Engineer: The target is a DinB family protein from Chloroflexota: MPKPTRYGFLLAMTKMKKIIPTEITESNIAQIINLLSNTPRKLEDLCTRFSDEQFVKPLGTGERSLTENIAHLLHCEAIASEFIYLALLKNEATFNDIHPEREYGKLLRYDLFPFKSLVDYFTFRRTVLLRVLTSLKAEQWSRSIPEKGKIRQESVYWRARSLALHELEHINDIEIKLAKLEVK

The starting minibinder is: GLTDEQYEKLENKYDEKYGKQLMKLLAEGEKEVEKAMAAGKSKKELRKLIKKHGKKQKKHIKKTVGLVSWSMADKMRQAAKPFVAQMLERI

Structure prediction before any mutation:
Amino acid sequence: MPKPTRYGFLLAMTKMKKIIPTEITESNIAQIINLLSNTPRKLEDLCTRFSDEQFVKPLGTGERSLTENIAHLLHCEAIASEFIYLALLKNEATFNDIHPEREYGKLLRYDLFPFKSLVDYFTFRRTVLLRVLTSLKAEQWSRSIPEKGKIRQESVYWRARSLALHELEHINDIEIKLAKLEVK
Amino acid sequence: GLTDEQYEKLENKYDEKYGKQLMKLLAEGEKEVEKAMAAGKSKKELRKLIKKHGKKQKKHIKKTVGLVSWSMADKMRQAAKPFVAQMLERI
């Protein structure tokens, strides 16, 4: 039964977006890469703190478990990385988005795997993505492709920034929920 | 077209609008279920009312596709997801 303040929810998101400005600069790119590199480390820390039974327990009535949270992060990473790779490889391709839960969640069933295995998989996928991103020349960050249902073409920079901020928000939310459970 | 900064401002505007509307729908749903409980409605009537509000919330979220940010879309889904289960637990 969530009772967030209307503006607390929006203010947190607005402040998070200010961490990385929309302008494509070397400094802003470095911040994106830093955030993306921190995500697997924070997830690995969770592996050491809980038992296998705790990973599959909902964090509250009707809420995601830790396993369901990592599954969501994997779905969103897959969508973002596929967009980024397509934008780097093709000039005239259109990206058709995939719903992270309704489509990937139903097909992939990450809920059937141990949490630690999912974190290891996320970490390897992140290693590949970071290798690609750190190899890019400046002009490649502004490459974009059309996406069905979007009002404009999003760039590699925009999608990488969005992924970094999305992951940071989810990690912060998970830690807040875990802190509430650990206070007894 | 829009610059990245202009697009972000537009996205923030939609995030605020649809996020507020969802919070209002959640609060209204809870209030109406509590009112119906106080009025002595049957469990069958209460379940039907709870599911009606859950469907209304899902319909609201669906119309925001392509307008709100990636993060706001997920936050709205996660705020609404436990509504039915949490209300059913209280009756």

Analyst: Every structure here is modelled, and each effect on binding comes from computation rather than experiment.

Engineer: What does M72A+A85S+M87R do?

Analyst: Predicted binding stays about level, so the starting design remains the parent. In the binder's third helix, Met72 lies against the target's Phe9, Leu10 and Met13, while alanine reaches only Met13. Positions 85 and 87 hardly engage the target before or after. The full methionine side chain seems dispensable.

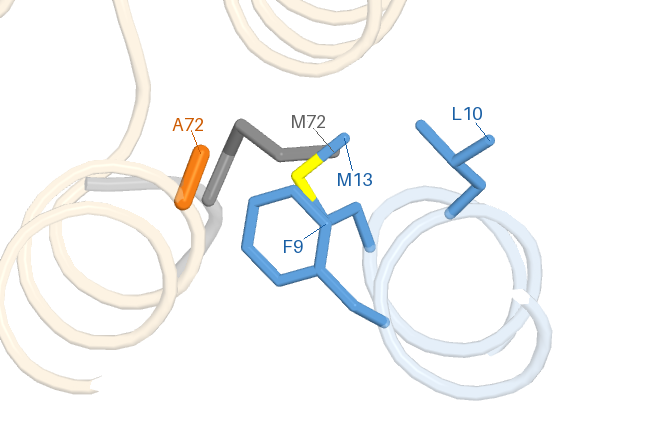
M72A beside target Phe9, Leu10 and Met13, with the old side chain gray, the new one orange and target residues blue. Only one of the repeated predictions is pictured each time, with dashes for its possible hydrogen bonds; only those that persist from model to model count as bonds in the text.

Engineer: And D74P+R77Y+E89R?

Analyst: That is predicted to diminish binding sharply, and the binder can no longer be placed reliably. The parent's Asp74 forms a salt bridge with target Arg64 and a hydrogen bond with His170, whereas Arg77 and Glu89 only graze the target. Proline removes that charge and tends to break helices, making it the likeliest cause, though it isn't isolated.

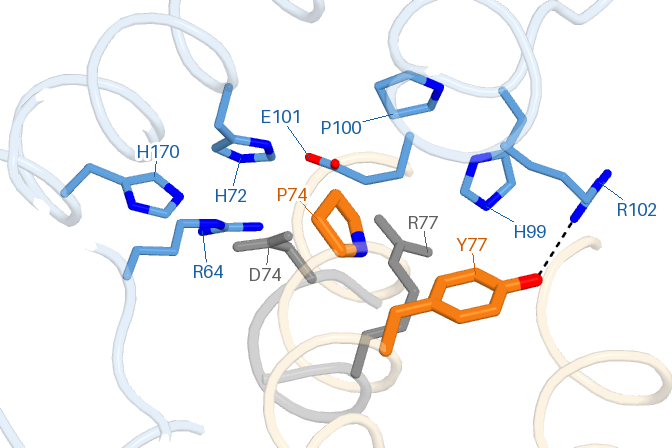
D74P and R77Y with target Arg64, His72, His99, Pro100 and His170.

Engineer: How about E11Q+G66H+M72Q?

Analyst: This design is predicted to boost binding and becomes the parent. Binder Gln72 trades methionine's nonpolar contacts for a hydrogen bond to the backbone of target Leu10. Gln11, in the first helix, gives up a salt bridge with target Lys17, and His66, in the second, has no lasting contact. The new hydrogen bond may help fix the binder's position, but the edits share the credit.

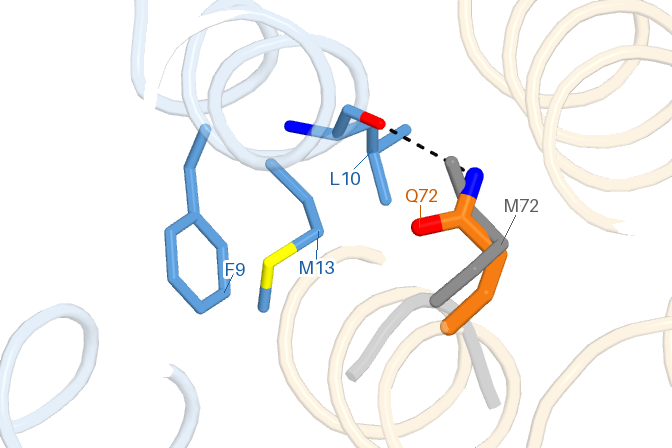
M72Q near target Phe9, Leu10 and Met13.

Engineer: What comes of Q11K+N12S+Q86M?

Analyst: It is predicted to diminish binding, so the parent stays. Binder Gln86 hydrogen-bonds to target Arg6, Glu63 and the Thr61 backbone, while methionine merely rests against Arg6. Lys11 brings a positive charge near target Lys150, and Ser12 keeps the hydrogen bond to Lys17. Lost hydrogen bonds and charge repulsion could both contribute.

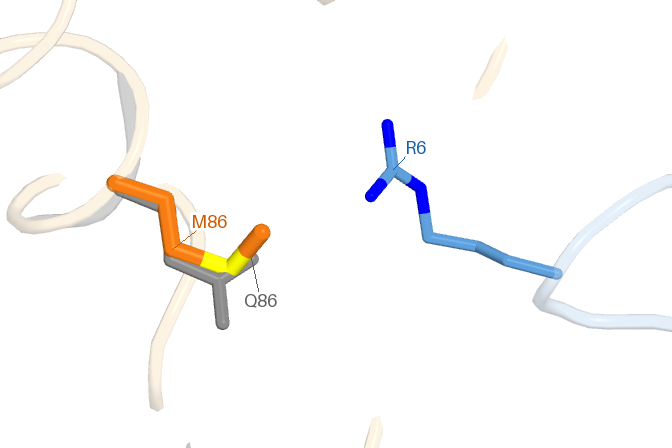
Q86M beside target Arg6, with the old binder laid onto the new pose.

Engineer: What about M23A+P82V?

Analyst: The pair is predicted to boost binding and is carried forward. Ala23, in the binder's first helix, only brushes target Tyr7, Leu10 and Leu11, which methionine leaned on, but neighboring binder Leu22 now meets Leu10. Val82 keeps proline's contact with target Glu63 and loses Gly62. Less bulk may let the first helix settle, and removing proline may steady the third.

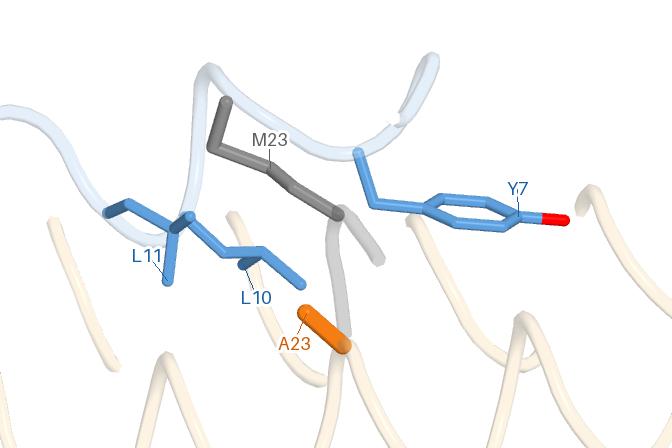
M23A facing target Tyr7, Leu10 and Leu11.

Engineer: And E28K+H60F?

Analyst: Expected binding is essentially unchanged, and neither edit is kept. These positions, in the binder's first and second helices, make no persistent target contact before or after, which probably explains why even a charge reversal passes unnoticed.

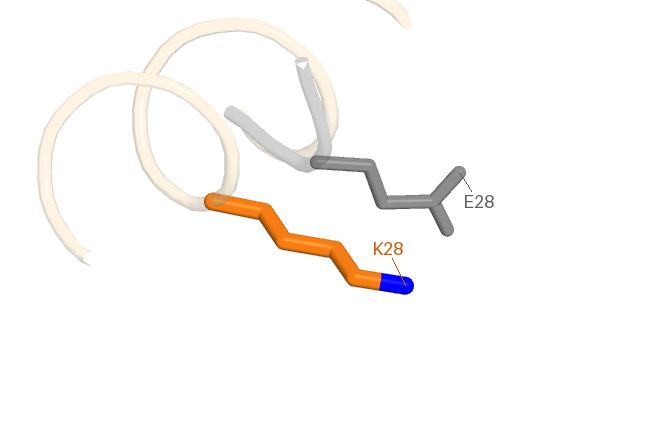
E28K, with no target residue close enough to draw.

Engineer: How does Y7A+A27M+H66D fare?

Analyst: It leaves predicted binding much the same, and the parent stands. Binder Tyr7 contacts target Ile151, Arg152, Glu154 and Trp158, and hydrogen-bonds to Glu154; alanine retains only Arg152. Binder Met27 gains contact with the target's own Tyr7, while Asp66 stays clear. Either that gain offsets the loss, or the binder's ring matters less than its contacts suggest.

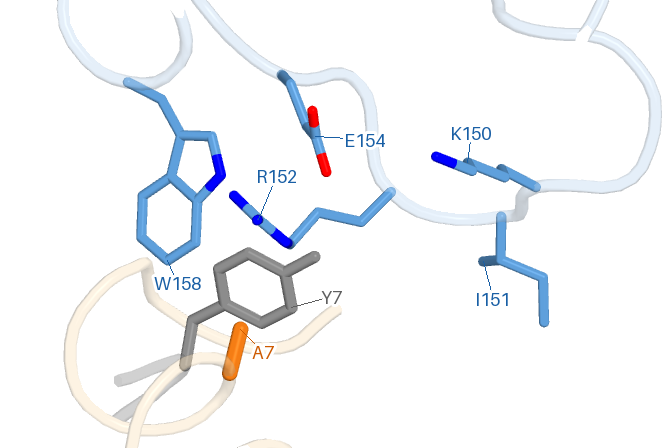
Y7A with target Ile151, Arg152, Glu154 and Trp158.

Engineer: What does Q78L+V82I do?

Analyst: These edits are predicted to diminish binding and are dropped. Binder Gln78 lies along target Arg64 and hydrogen-bonds to it; leucine cannot form that bond and scarcely reaches it. Ile82 adds contact with target Gly62 while keeping Glu63, so the lost polar contact seems the likelier cause.

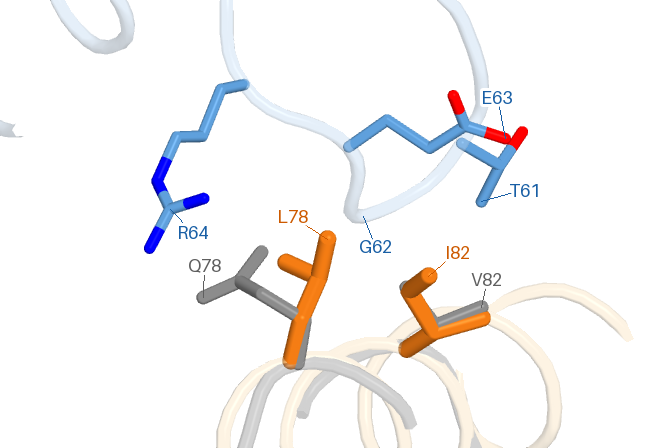
Q78L and V82I along target Thr61, Gly62, Glu63 and Arg64.

Engineer: And L22A+K75F?

Analyst: Binding is predicted to hold steady, so the parent is retained. Binder Lys75 touches target Phe9 and forms a salt bridge with Glu169. Phenylalanine loses the bridge but sits against Phe9, Met13 and His170, perhaps a fair exchange. Binder Ala22 largely lets go of target Leu10.

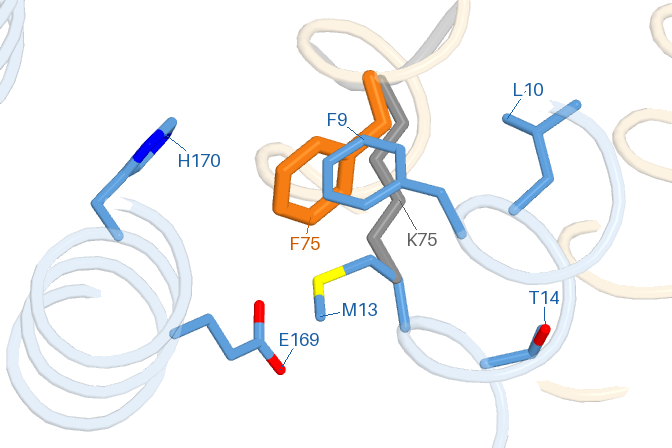
K75F among target Phe9, Met13, Glu169 and His170.

Engineer: What happens with W70E+R77I?

Analyst: This is predicted to boost binding, giving a new parent. Binder Trp70 lies against target Cys76, Ile79, Ala80 and Leu163; glutamate gives those up for a salt bridge with Lys150. Ile77 keeps only a faint contact with target His99. Both edits make the binder more negative, which may suit this lysine- and arginine-rich region, though their effects can't be separated.

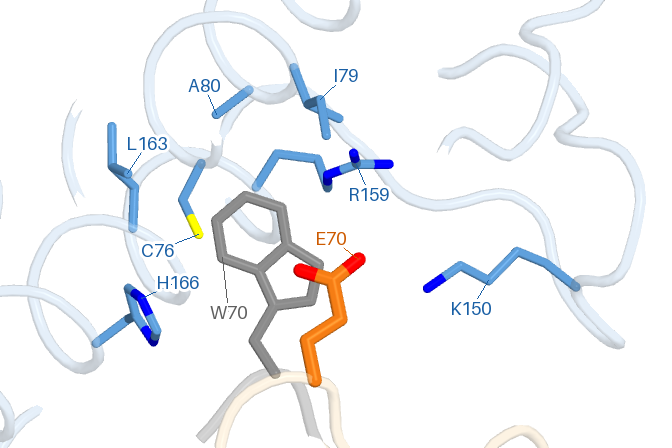
W70E with target Cys76, Ile79, Ala80, Lys150 and Leu163.

Engineer: How about E8D+A85S?

Analyst: The design is predicted to diminish binding and is set aside. Binder Asp8 keeps glutamate's salt bridge with target Arg161 and its contacts with Thr22 and Trp158, but loses Lys17. Ser85 still touches target Thr61. Shorter reach may matter, and both new residues favor helices less than the old ones.

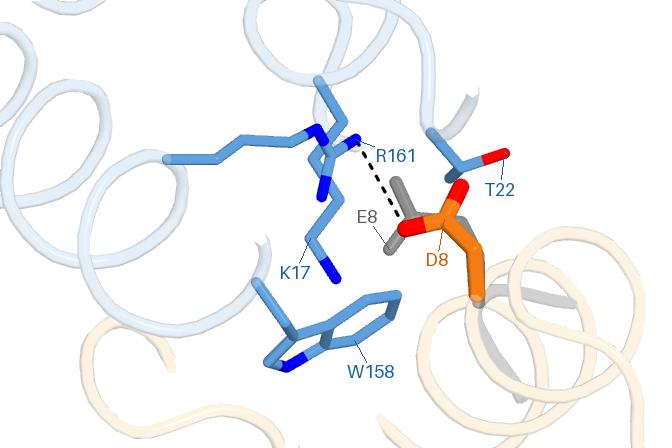
E8D with target Lys17, Thr22, Trp158 and Arg161.

Engineer: And E5S+Q78E?

Analyst: It is predicted to diminish binding greatly, so the parent stays. Binder Glu78 gains salt bridges with target Arg64 and Lys177, but also approaches the negative Asp173. Position 5 only skims target Thr22 either way. Repulsion, or the cost of burying a charge, may outweigh the bridges, though the contacts alone don't account for so large a drop.

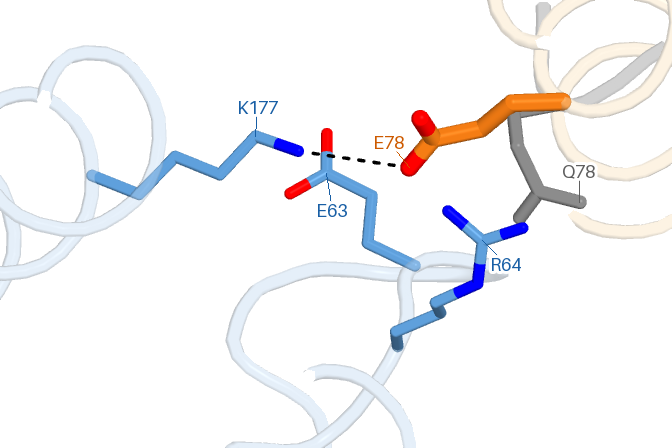
Q78E near target Glu63, Arg64 and Lys177.

Engineer: What of Y7W+K20R?

Analyst: Predicted binding hardly moves, and the edits aren't kept. Binder Trp7 still meets target Ile151, Arg152 and Trp158 but loses Glu154, and Arg20 touches target Leu11 as lysine did. Together with the alanine design, this suggests position 7 is tolerant.

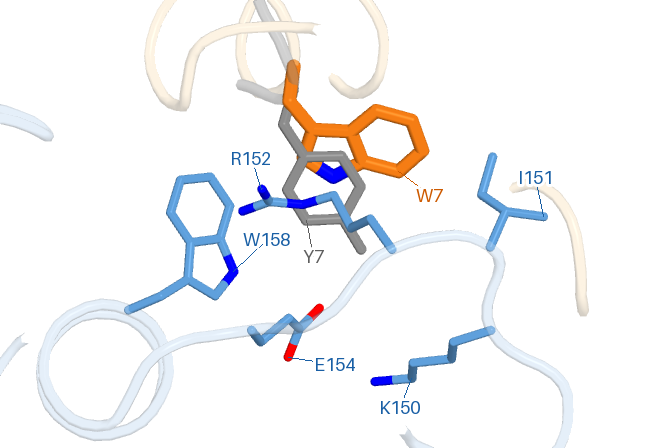
Y7W with target Ile151, Arg152, Glu154 and Trp158.

Engineer: And D15E+L22I+L26M?

Analyst: There is no clear change in predicted binding, so the parent stands. In the binder's first helix, the longer Glu15 reaches target Lys17 for a salt bridge, Ile22 loses target Leu10, and Met26 stays against target Tyr7. Exposed salt bridges often add little, or the gain and loss may cancel.

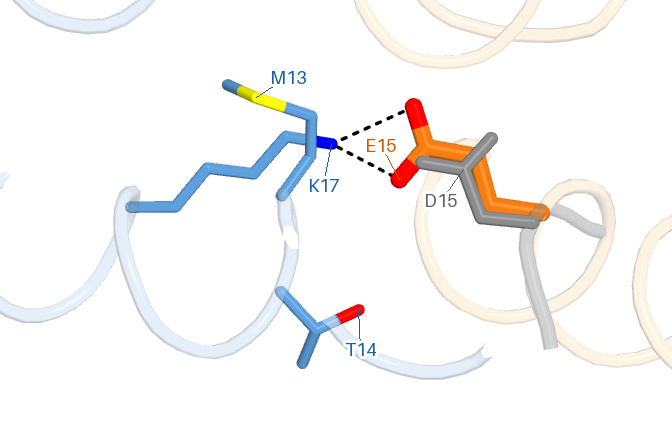
D15E near target Met13, Thr14 and Lys17.

Engineer: What does L22I+A27K do?

Analyst: Binding is again expected to be about the same, and the parent is unchanged. Binder Ile22 holds its contact with target Leu10 here, and Lys27 rests against target Tyr7 as alanine did. With those contacts preserved, this stretch appears to accept varied side chains.

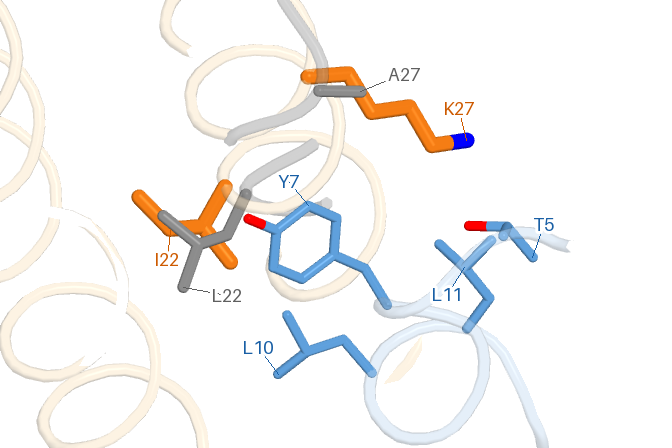
A27K and L22I beside target Thr5, Tyr7, Leu10 and Leu11.

Engineer: Which design is best overall?

Analyst: The one carrying E11Q+M23A+G66H+W70E+M72Q+R77I+P82V. It is predicted to boost binding substantially over the start, and its interface is modelled with confidence: GLTDEQYEKLQNKYDEKYGKQLAKLLAEGEKEVEKAMAAGKSKKELRKLIKKHGKKQKKHIKKTVHLVSESQADKMIQAAKVFVAQMLERI

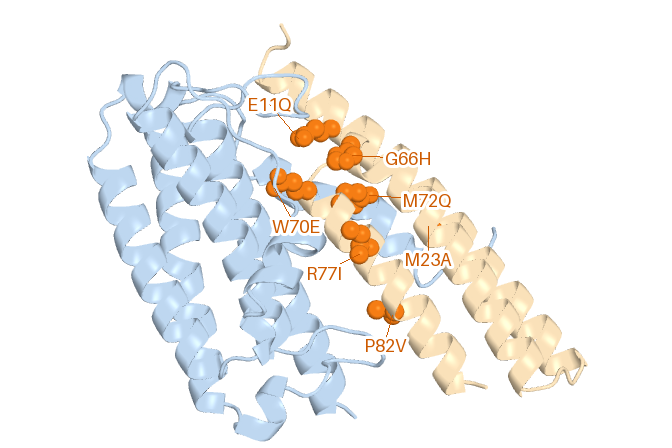
The final complex, with the target pale blue, the binder pale orange and side chains that differ from the start as orange spheres.

Engineer: So what does this target want from a binder?

Analyst: The predictions favor a polar third helix, although every edit was judged alongside others. They favor acids at binder position 74, for target Arg64 and His170, and at 70, for Lys150. Neutral glutamines suit 72, for the Leu10 backbone; 78, alongside Arg64; and 86, for Arg6 and Thr61. Valine fits at 82, against target Glu63.

On the binder's first helix, they favor a full-length glutamate at 8, bridging to target Arg161, and a small residue at 23, facing target Tyr7. Binder positions 7, 22, 27 and 75 look more forgiving.

They argue against proline at binder position 74, leucine or glutamate at 78, methionine at 86, aspartate at 8, and lysine at 11 near target Lys150. Extra bulk or another salt bridge is no guarantee of better predicted binding.